# Side-chain changes in a nanobody against a PqqD family chaperone

The target was a PqqD family peptide modification chaperone from Bacteroidales.

Target sequence: MRLNSNLILRQVGGEYMIVNPFSETMDMAQVYSLNETAAWLWKQLENKEFTVDEAGALLCNEYEVNKDTARNDANELCRQWLETGLAIE

Starting nanobody, numbered sequentially along the chain: QVQLQESGGGLVQAGGSLRLSCAASGFTVSTANVGWYRQAPGKEREFVAAITSGGGIYYADSVKGRFTISRDNAKNTVYLQMNSLKPEDTAVYYCAASRGWLNPSGRYWGQGTQVTVSS

Computed backbone of the complex, before any changes:
């Protein structure tokens, strides 16, 4: 899978938001925010093809989280990104 | 209706400890991503720690080894144990929750609890 290349991560204050800089107002009603961990992961995966396993390994190495827990978190995160169009197959 | 209530803040000497509580109502903490954030005067709110629905635990570098996040599902509460406190830890501490990794309307936030660490 890969991140939707039409979208960018923007930090506004203490929040991280995914925006489409070329979209008119129609799609702006469904702006998504990411927590700190998801925003960090987005930055690592920009302009890459990646798997759930690769995303989980990134979380495990950066945050010292348990390997199986990181894999489960990555699986849920990637599923939600695919469902919302933040990522594409 | 979703509510988060922080408690346990106060004045403490440097090197001391505090335990913050984030009591939740209107949702189950074990199904949410719950985190702690802090904001000092004149600064942006910053991430401190989070516990995910899957049990993943994540810390900011500035608090690793000193702070511990935990969850008590029976009390529907998330805790932040803060040890070896420093004056730079002085801030209003907020808990926040989301049902997943994406927040289409933003996260749910508590009112905050003041932590003051004196030299």
């Amino acid at each position: 899978m890969r991140l939707n290349s039409n979208l960018i991560l923007r930090q506004v204050g203490g929040e991280y938001m995914i925006v489409n800089p070329f979209s008119e107002t129609m799609d702006m009603a469904q702006v998504y925010s990411l927590n700190e961990t998801a925003a960090w992961l987005w930055k690592q995966l920009e302009n890459k093809e990646f798997t759930v396993d690769e995303a989980g390994a990134l979380l495990c190495n950066e945050y010292e989280v348990n390997k199986d827990t990181a894999r489960n978190d990555a699986n849920e995160l990637c599923r939600q990104w695919l469902e919302t169009g933040l990522a594409i197959e | 209706q979703v509510q988060l209530q922080e408690s346990g803040g106060g004045l403490v000497q440097a090197g001391g400890s505090l335990r913050l509580s984030c009591a939740a109502s209107g949702f189950t903490v074990s199904t949410a991503n719950v985190g702690w954030y802090r904001q000092a005067p004149g600064k942006e709110r910053e991430f401190v720690a989070a516990i995910t629905s899957g049990g993943g635990i994540y810390y900011a570098d500035s608090v690793k080894g000193r702070f511990t996040i935990s969850r008590d599902n029976a009390k529907n509460t998330v805790y932040l144990q803060m040890n070896s406190l420093k004056p730079e830890d002085t801030a209003v501490y907020y808990c926040a929750a989301s049902r997943g990794w994406l927040n289409p309307s933003g996260r749910y936030w508590g009112q905050g609890t003041q932590v003051t660490v004196s030299s």

All structures and effects described here were predicted by computation and assessed at the interface, not measured.

## G100Y+L102D

The first mutant combined G100Y+L102D in CDR3, and computed binding went down sharply. Binder L102 had rested against target Y32, Q80, W81, T84 and L86, while G100 only grazed target Q80. The mutant could not be placed reliably on the target. A charged aspartate would probably be costly in that largely hydrophobic patch, although replacing glycine with tyrosine could also have distorted the loop.

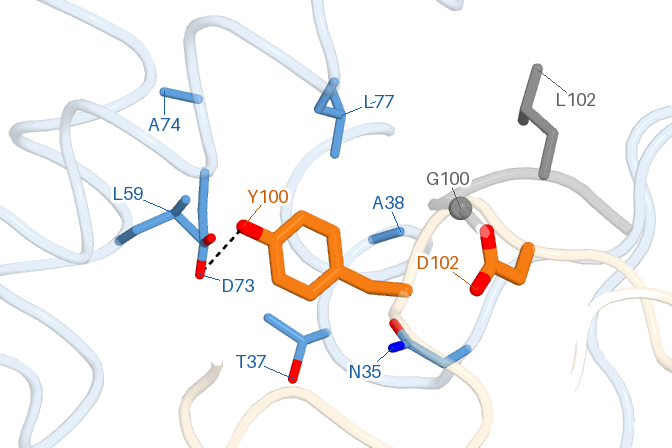
G100Y+L102D with target N35, T37, D73 and L77 among the residues drawn; old side chains are gray, new ones orange and target residues blue. The close-ups each come from a single predicted structure, whose polar contacts are dashed; the description keeps to bonds found in a majority of the models.

## G106K

Computed binding went down with G106K, also in CDR3. The glycine had made marginal contact with target S33, and the position of the mutant was uncertain. Glycine permits tight turns and close backbone approaches, either of which a long, charged lysine may have hindered.

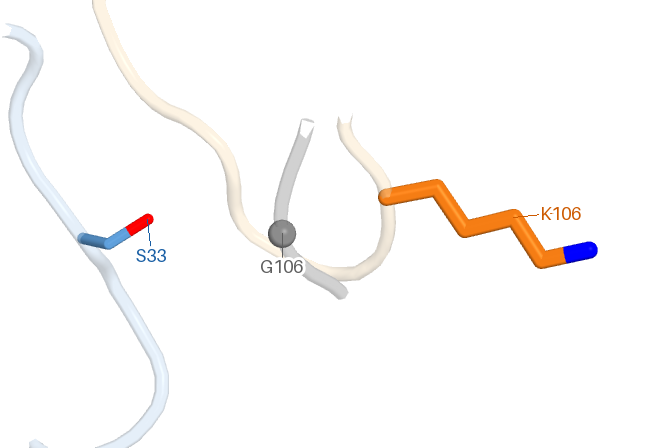
G106K beside target S33.

## N33Q+G55D

Pairing N33Q in CDR1 with G55D in CDR2 lowered computed binding. Binder N33 had only brushed target N35, and binder G55 had done the same at target T69. No dependable complex was predicted, and these faint contacts did not reveal whether the longer amide or the added charge was responsible. The starting design remained the running best.

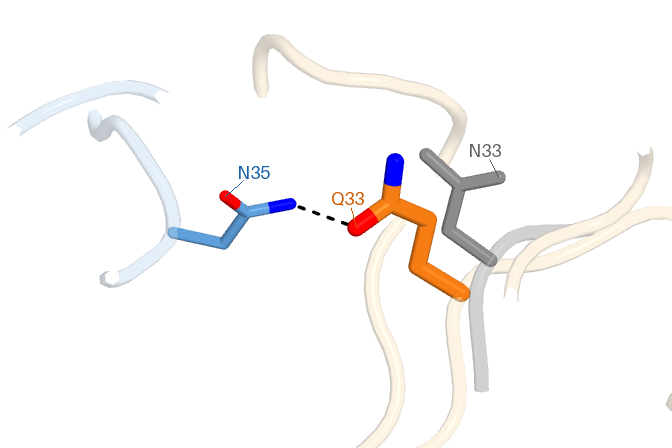
The binder change N33Q beside target N35.

## L102V

With L102V alone in CDR3, computed binding went up, and this mutant became the running best. Valine kept the packing against target Y32, Q80, T84 and L86, gave up contact with target W81, and formed a hydrogen bond from its backbone to target Q80. Elsewhere, binder W109 came to lie against target E15, while binder N103 lost part of its hydrogen bonding to target S33. Removing leucine's bulky hydrophobic tip may have let the loop settle more comfortably.

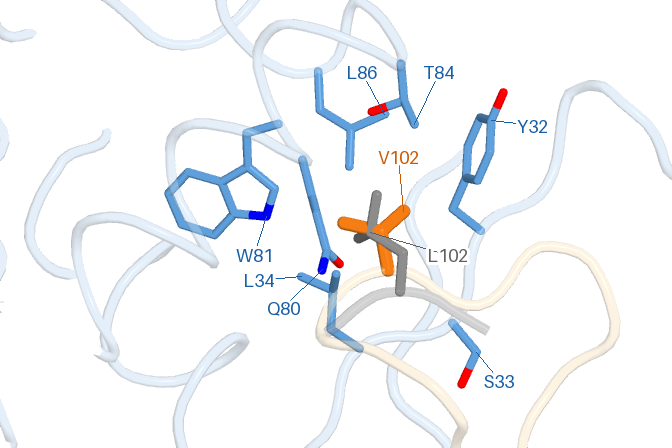
L102V among target Y32, Q80, W81, T84 and L86.

## W101Y+V102T

The adjacent CDR3 changes W101Y+V102T sent computed binding far down. Binder W101 had spanned target N35, T37, D73, E76, L77 and Q80, with its backbone hydrogen-bonded to Q80. The mutant's placement was too uncertain to read new contacts. Tyrosine offers less surface than tryptophan, and threonine puts a hydroxyl where valine has a methyl, so either could have weakened the loop's packing.

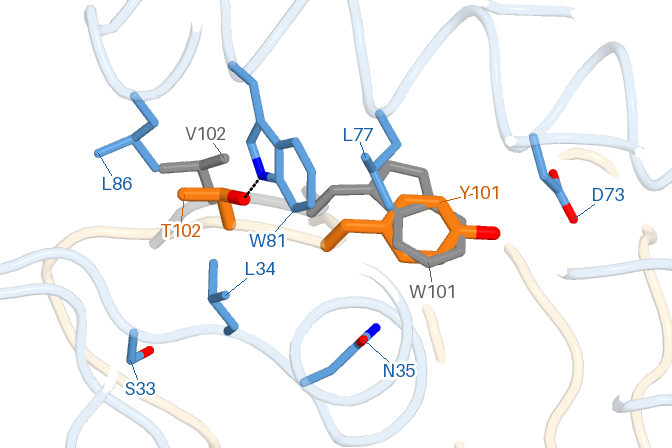
W101Y+V102T with target S33, L34, N35, D73, L77, W81 and L86.

## S105N

S105N left computed binding about the same and was not kept. Neither serine nor asparagine at this CDR3 position made a consistent contact with the target, so exchanging these small polar residues apparently mattered little in this background.

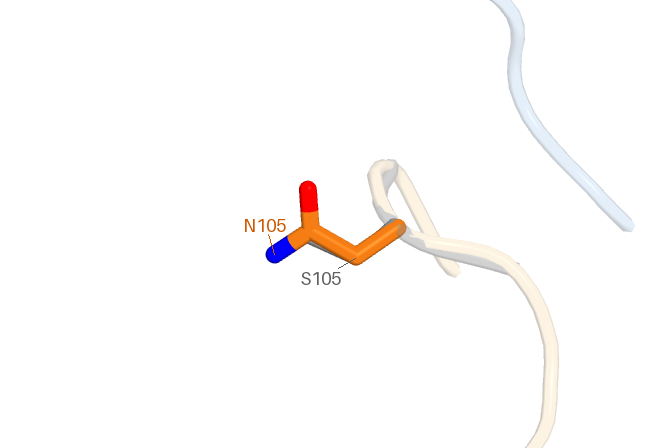
S105N, with no target residue near enough to draw.

## Y59L

Computed binding held steady after Y59L in CDR2, and the running best kept its tyrosine. That residue had skimmed target Y63, and leucine skimmed target Y63 and E64. The aromatic ring seemed to contribute little at this edge of the interface.

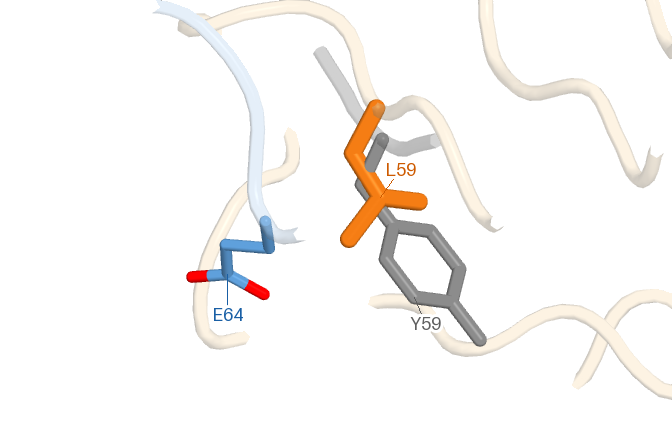
The binder change Y59L near target E64.

## T52S+N103S

Together, T52S in CDR2 and N103S in CDR3 raised computed binding, and both joined V102 in the running best. Binder S52 retained the hydrogen bond to target D73 without threonine's packing against it. Binder S103 preserved the backbone pairing with target S33 and now also packed against that residue. Meanwhile, binder Y58 stopped packing against target D73, and the V102 backbone lost its bond to target Q80. The contacts did not readily explain the gain, and neither change could be credited alone.

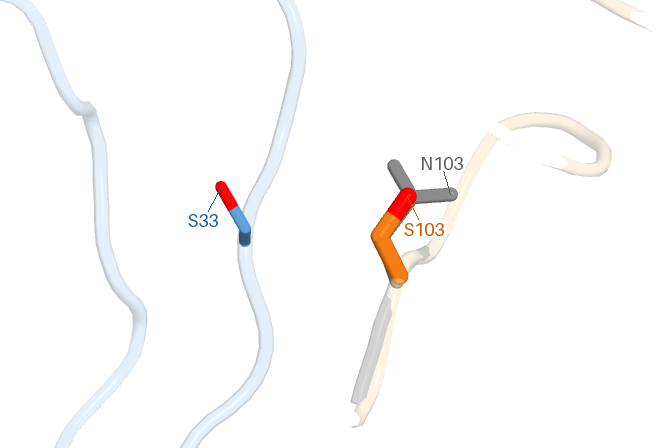
N103S beside target S33.

## G54F+G55A

Computed binding fell when CDR2 received G54F+G55A. Binder G54 had lain lightly against target T69, N72 and D73, whereas phenylalanine packed against target N72, D73 and E76. Alanine, like the glycine before it, hardly reached target T69, and binder V102 lost its packing with target Q80. Added contact was thus no guarantee of improvement, perhaps because the glycines allowed a loop shape that suited the rest of the interface.

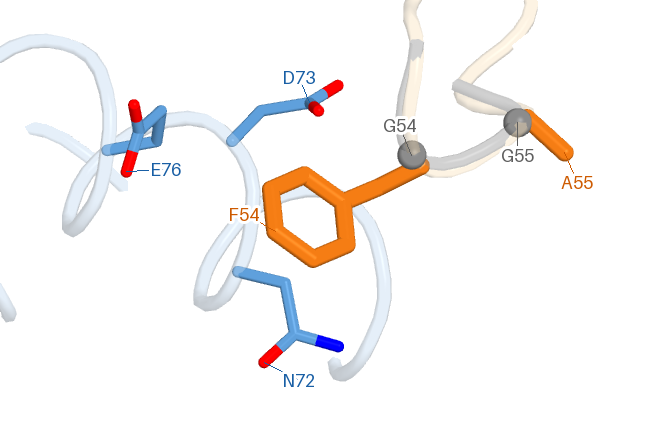
G54F+G55A with target N72, D73 and E76.

## I57F

The CDR2 change I57F made no appreciable difference to computed binding and was set aside. Isoleucine had made glancing contact with target V65, and phenylalanine only grazed target Y63 and V65. The larger hydrophobic group probably buried too little surface to matter.

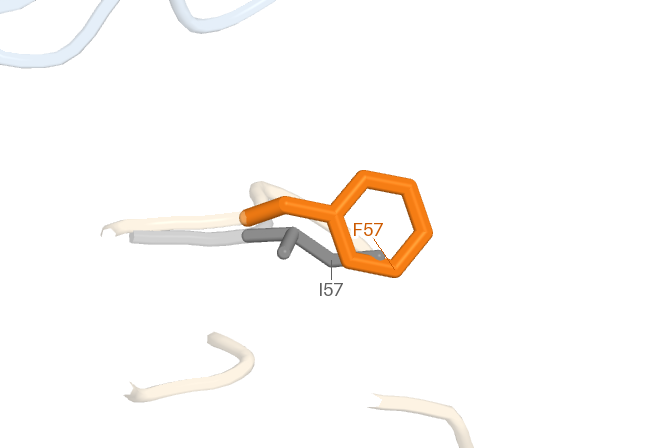
I57F, with no target residue within drawing distance.

## S52L+Y59F

A large drop in computed binding followed S52L+Y59F in CDR2. Binder S52 had hydrogen-bonded to target D73, whereas Y59 scarcely met target Y63. No trustworthy arrangement emerged for the mutant. Leucine's side chain cannot hydrogen-bond to a carboxylate, and binder position 59 had already tolerated a change, so S52L was the likelier cause, though it was not tested alone.

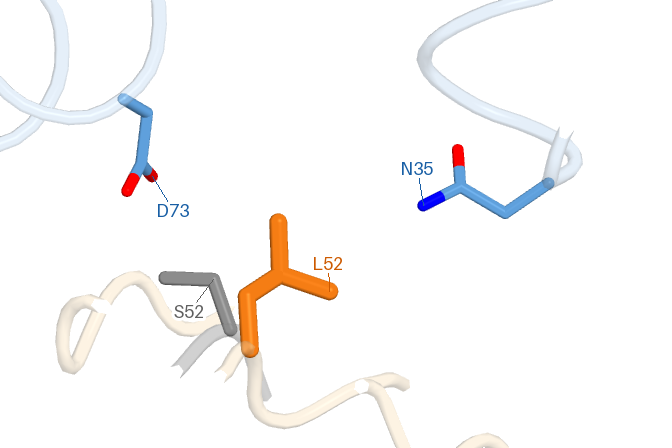
S52L with target N35 and D73.

## Y58N

On its own, Y58N in CDR2 brought computed binding down steeply. The tyrosine had packed against target T37, Y63 and V65 while hydrogen-bonding to target D73. The mutant had no reliable predicted orientation, but asparagine presumably lacked both the reach and the ring surface needed to fill this double role.

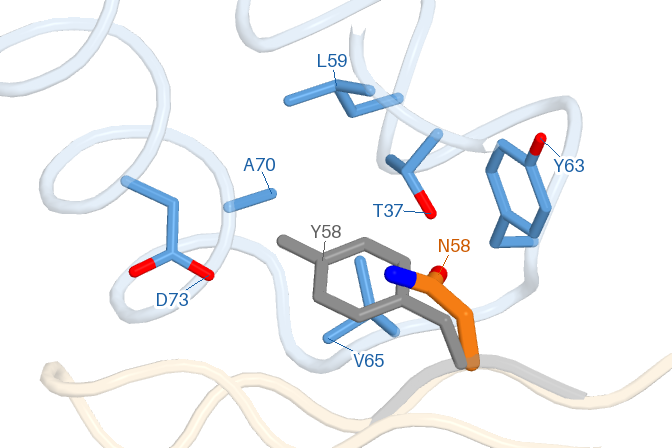
Y58N overlaid on the running best's pose, with target T37, L59, Y63, V65, A70 and D73.

## G56A+V102W

Computed binding went far down with G56A in CDR2 plus V102W in CDR3. Binder G56 had sat at the fringe of target V65, T69 and D73, and V102 had packed against target Y32, Q80 and L86. The new complex was too uncertain to interpret. Both changes added bulk, so crowding at either site was plausible.

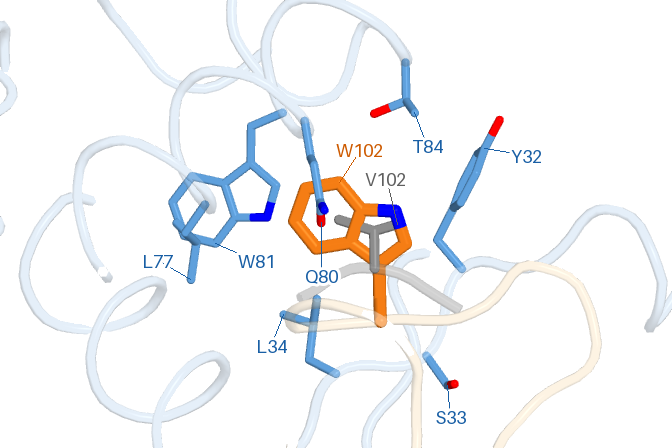
V102W among target Y32, L34, L77, Q80, W81 and T84.

## S103Q+S105N

The CDR3 pair S103Q+S105N moved computed binding up and was carried into the running best alongside S52 and V102. Binder Q103 maintained the backbone pairing with target S33, and N105 paired its backbone with that of target V31, where serine had made no stable contact. Hydrogen bonds also appeared from binder Y37 to the backbone of target E36, and from the backbones of binder G106 and R107 to target S33 and E15, respectively.

Because these bonds involved main-chain atoms, the gain may have come from better alignment of the loop along the target strand. S105N had been neutral in an earlier background, which suggested a role for Q103 or for the combination.

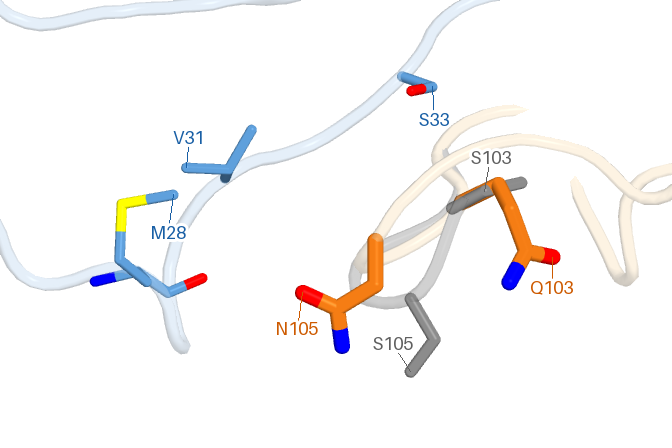
S103Q+S105N with target M28, V31 and S33.

## V102Q

Computed binding was essentially unchanged by V102Q, so valine stayed. Glutamine kept the packing against target Y32, Q80 and L86, reached target T84, and hydrogen-bonded to target Q80 and W81. The backbone of binder W101 also bonded to target W81. However, binder Y37 lost its contacts with target E36, and binder K64 lost its salt bridge to target E64. The site evidently accepted a neutral polar residue, with local gains possibly offset by framework losses.

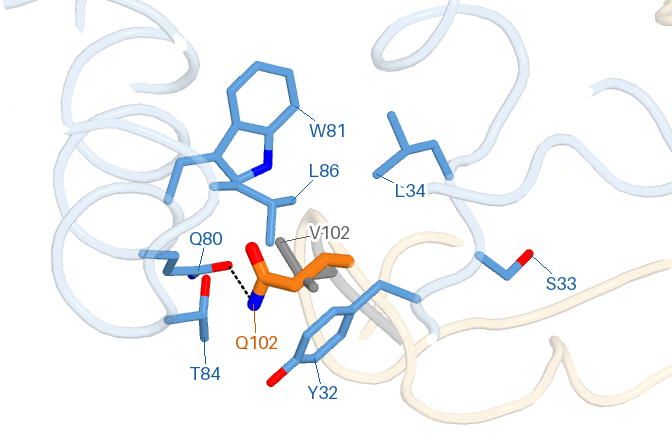
V102Q among target Y32, Q80, W81, T84 and L86.

## Y58L+N105F

Combining Y58L in CDR2 with N105F in CDR3 drove computed binding down markedly. Leucine lay against target E62 and Y63, without tyrosine's contacts to target T37, V65 and D73. Binder F105 kept the backbone pairing with target V31 and added a backbone bond to target S33.

Binder I57 and Y59 gained contacts with target E64, and binder N33 with target N35, while binder Y37, V102 and P104 lost interactions. This pattern suggested a shifted interface. Loss of the tyrosine was a plausible cause given Y58N, although N105F may have contributed.

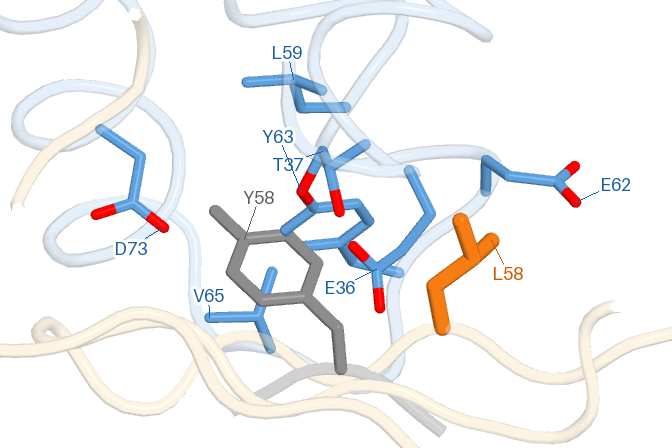
Y58L with target T37, E62, Y63, V65 and D73.

## I57K+R99W

Computed binding dropped heavily for I57K in CDR2 with R99W in CDR3. Lysine, like isoleucine, only brushed target V65, and neither residue at binder position 99 touched the target consistently, so direct contacts did not explain the result. The effect may have been indirect: binder W101 lost packing with target Q80, and binder Y37 and G106 lost hydrogen bonds, even as W101 and V102 gained contacts with target W81.

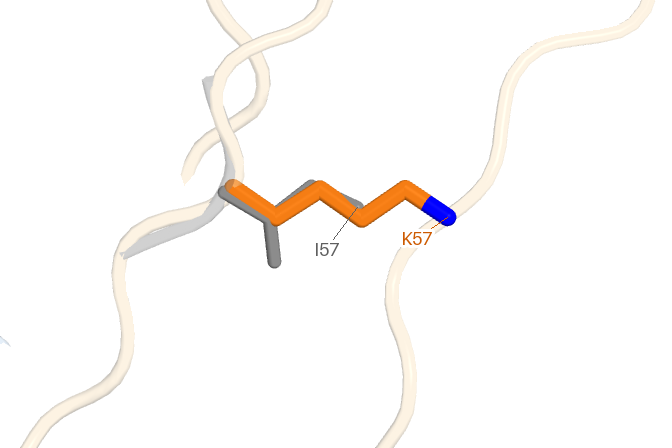
I57K, with no target residue close enough to show.

## V102W+R107N

With V102W+R107N in CDR3, computed binding went down. Tryptophan packed against target Y32, T84 and L86 but lacked valine's contact with target Q80. Binder R107 had formed a salt bridge to target E15 and also contacted target G14 and N35. Asparagine instead hydrogen-bonded to target E15 and the backbone of target L34.

Binder W101 gained a backbone bond to target W81 but left target N35, and binder P104 left target Y32. The missing charge pair, the added bulk or both could have accounted for the decline.

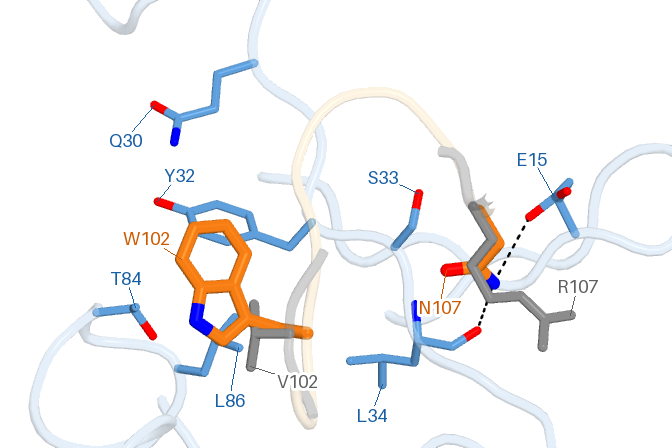
V102W+R107N with target E15, Y32, L34, T84 and L86.

## T52S+L102V+N103Q+S105N

The best design overall carried T52S+L102V+N103Q+S105N, and its computed binding was far above that of the starting nanobody. Its interface was predicted with confidence.

Final sequence: QVQLQESGGGLVQAGGSLRLSCAASGFTVSTANVGWYRQAPGKEREFVAAISSGGGIYYADSVKGRFTISRDNAKNTVYLQMNSLKPEDTAVYYCAASRGWVQPNGRYWGQGTQVTVSS

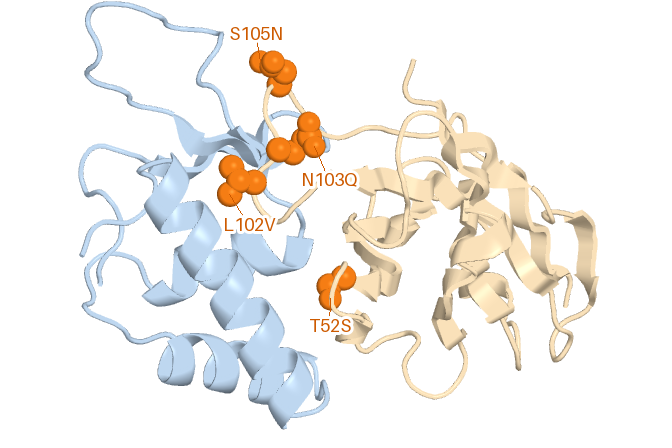
The whole final complex, with the target pale blue, the binder pale orange and the side chains that differ from the start as orange spheres.

## What the predictions favored

In CDR2, the predictions favored a small hydroxyl-bearing residue at binder position 52 and tyrosine at 58, both hydrogen-bonded to target D73, with the ring against target T37, Y63 and V65. In CDR3, they favored tryptophan at 101, lying along the target helix from D73 to Q80, and valine or glutamine at 102, against target Y32, Q80 and L86.

Binder Q103, N105 and G106 supplied backbone hydrogen bonds to target V31 and S33, with binder P104 against target Y32, so this stretch appeared to need residues that supported its shape. A positively charged arginine at binder position 107 complemented target E15. In the framework, Y37 and F47 met target E36, K64 paired with target E64, and W109 bonded to target E15.

The clearest changes to avoid were replacing binder Y58 and putting lysine at 106. Evidence from paired changes also argued against leucine at 52, tyrosine at 101, aspartate or tryptophan at 102, loss of R99 or R107, and larger residues at glycines 54 to 56 and 100. Hydrophobic exchanges at the peripheral binder positions 57 and 59 were tolerated on their own but brought no predicted gain.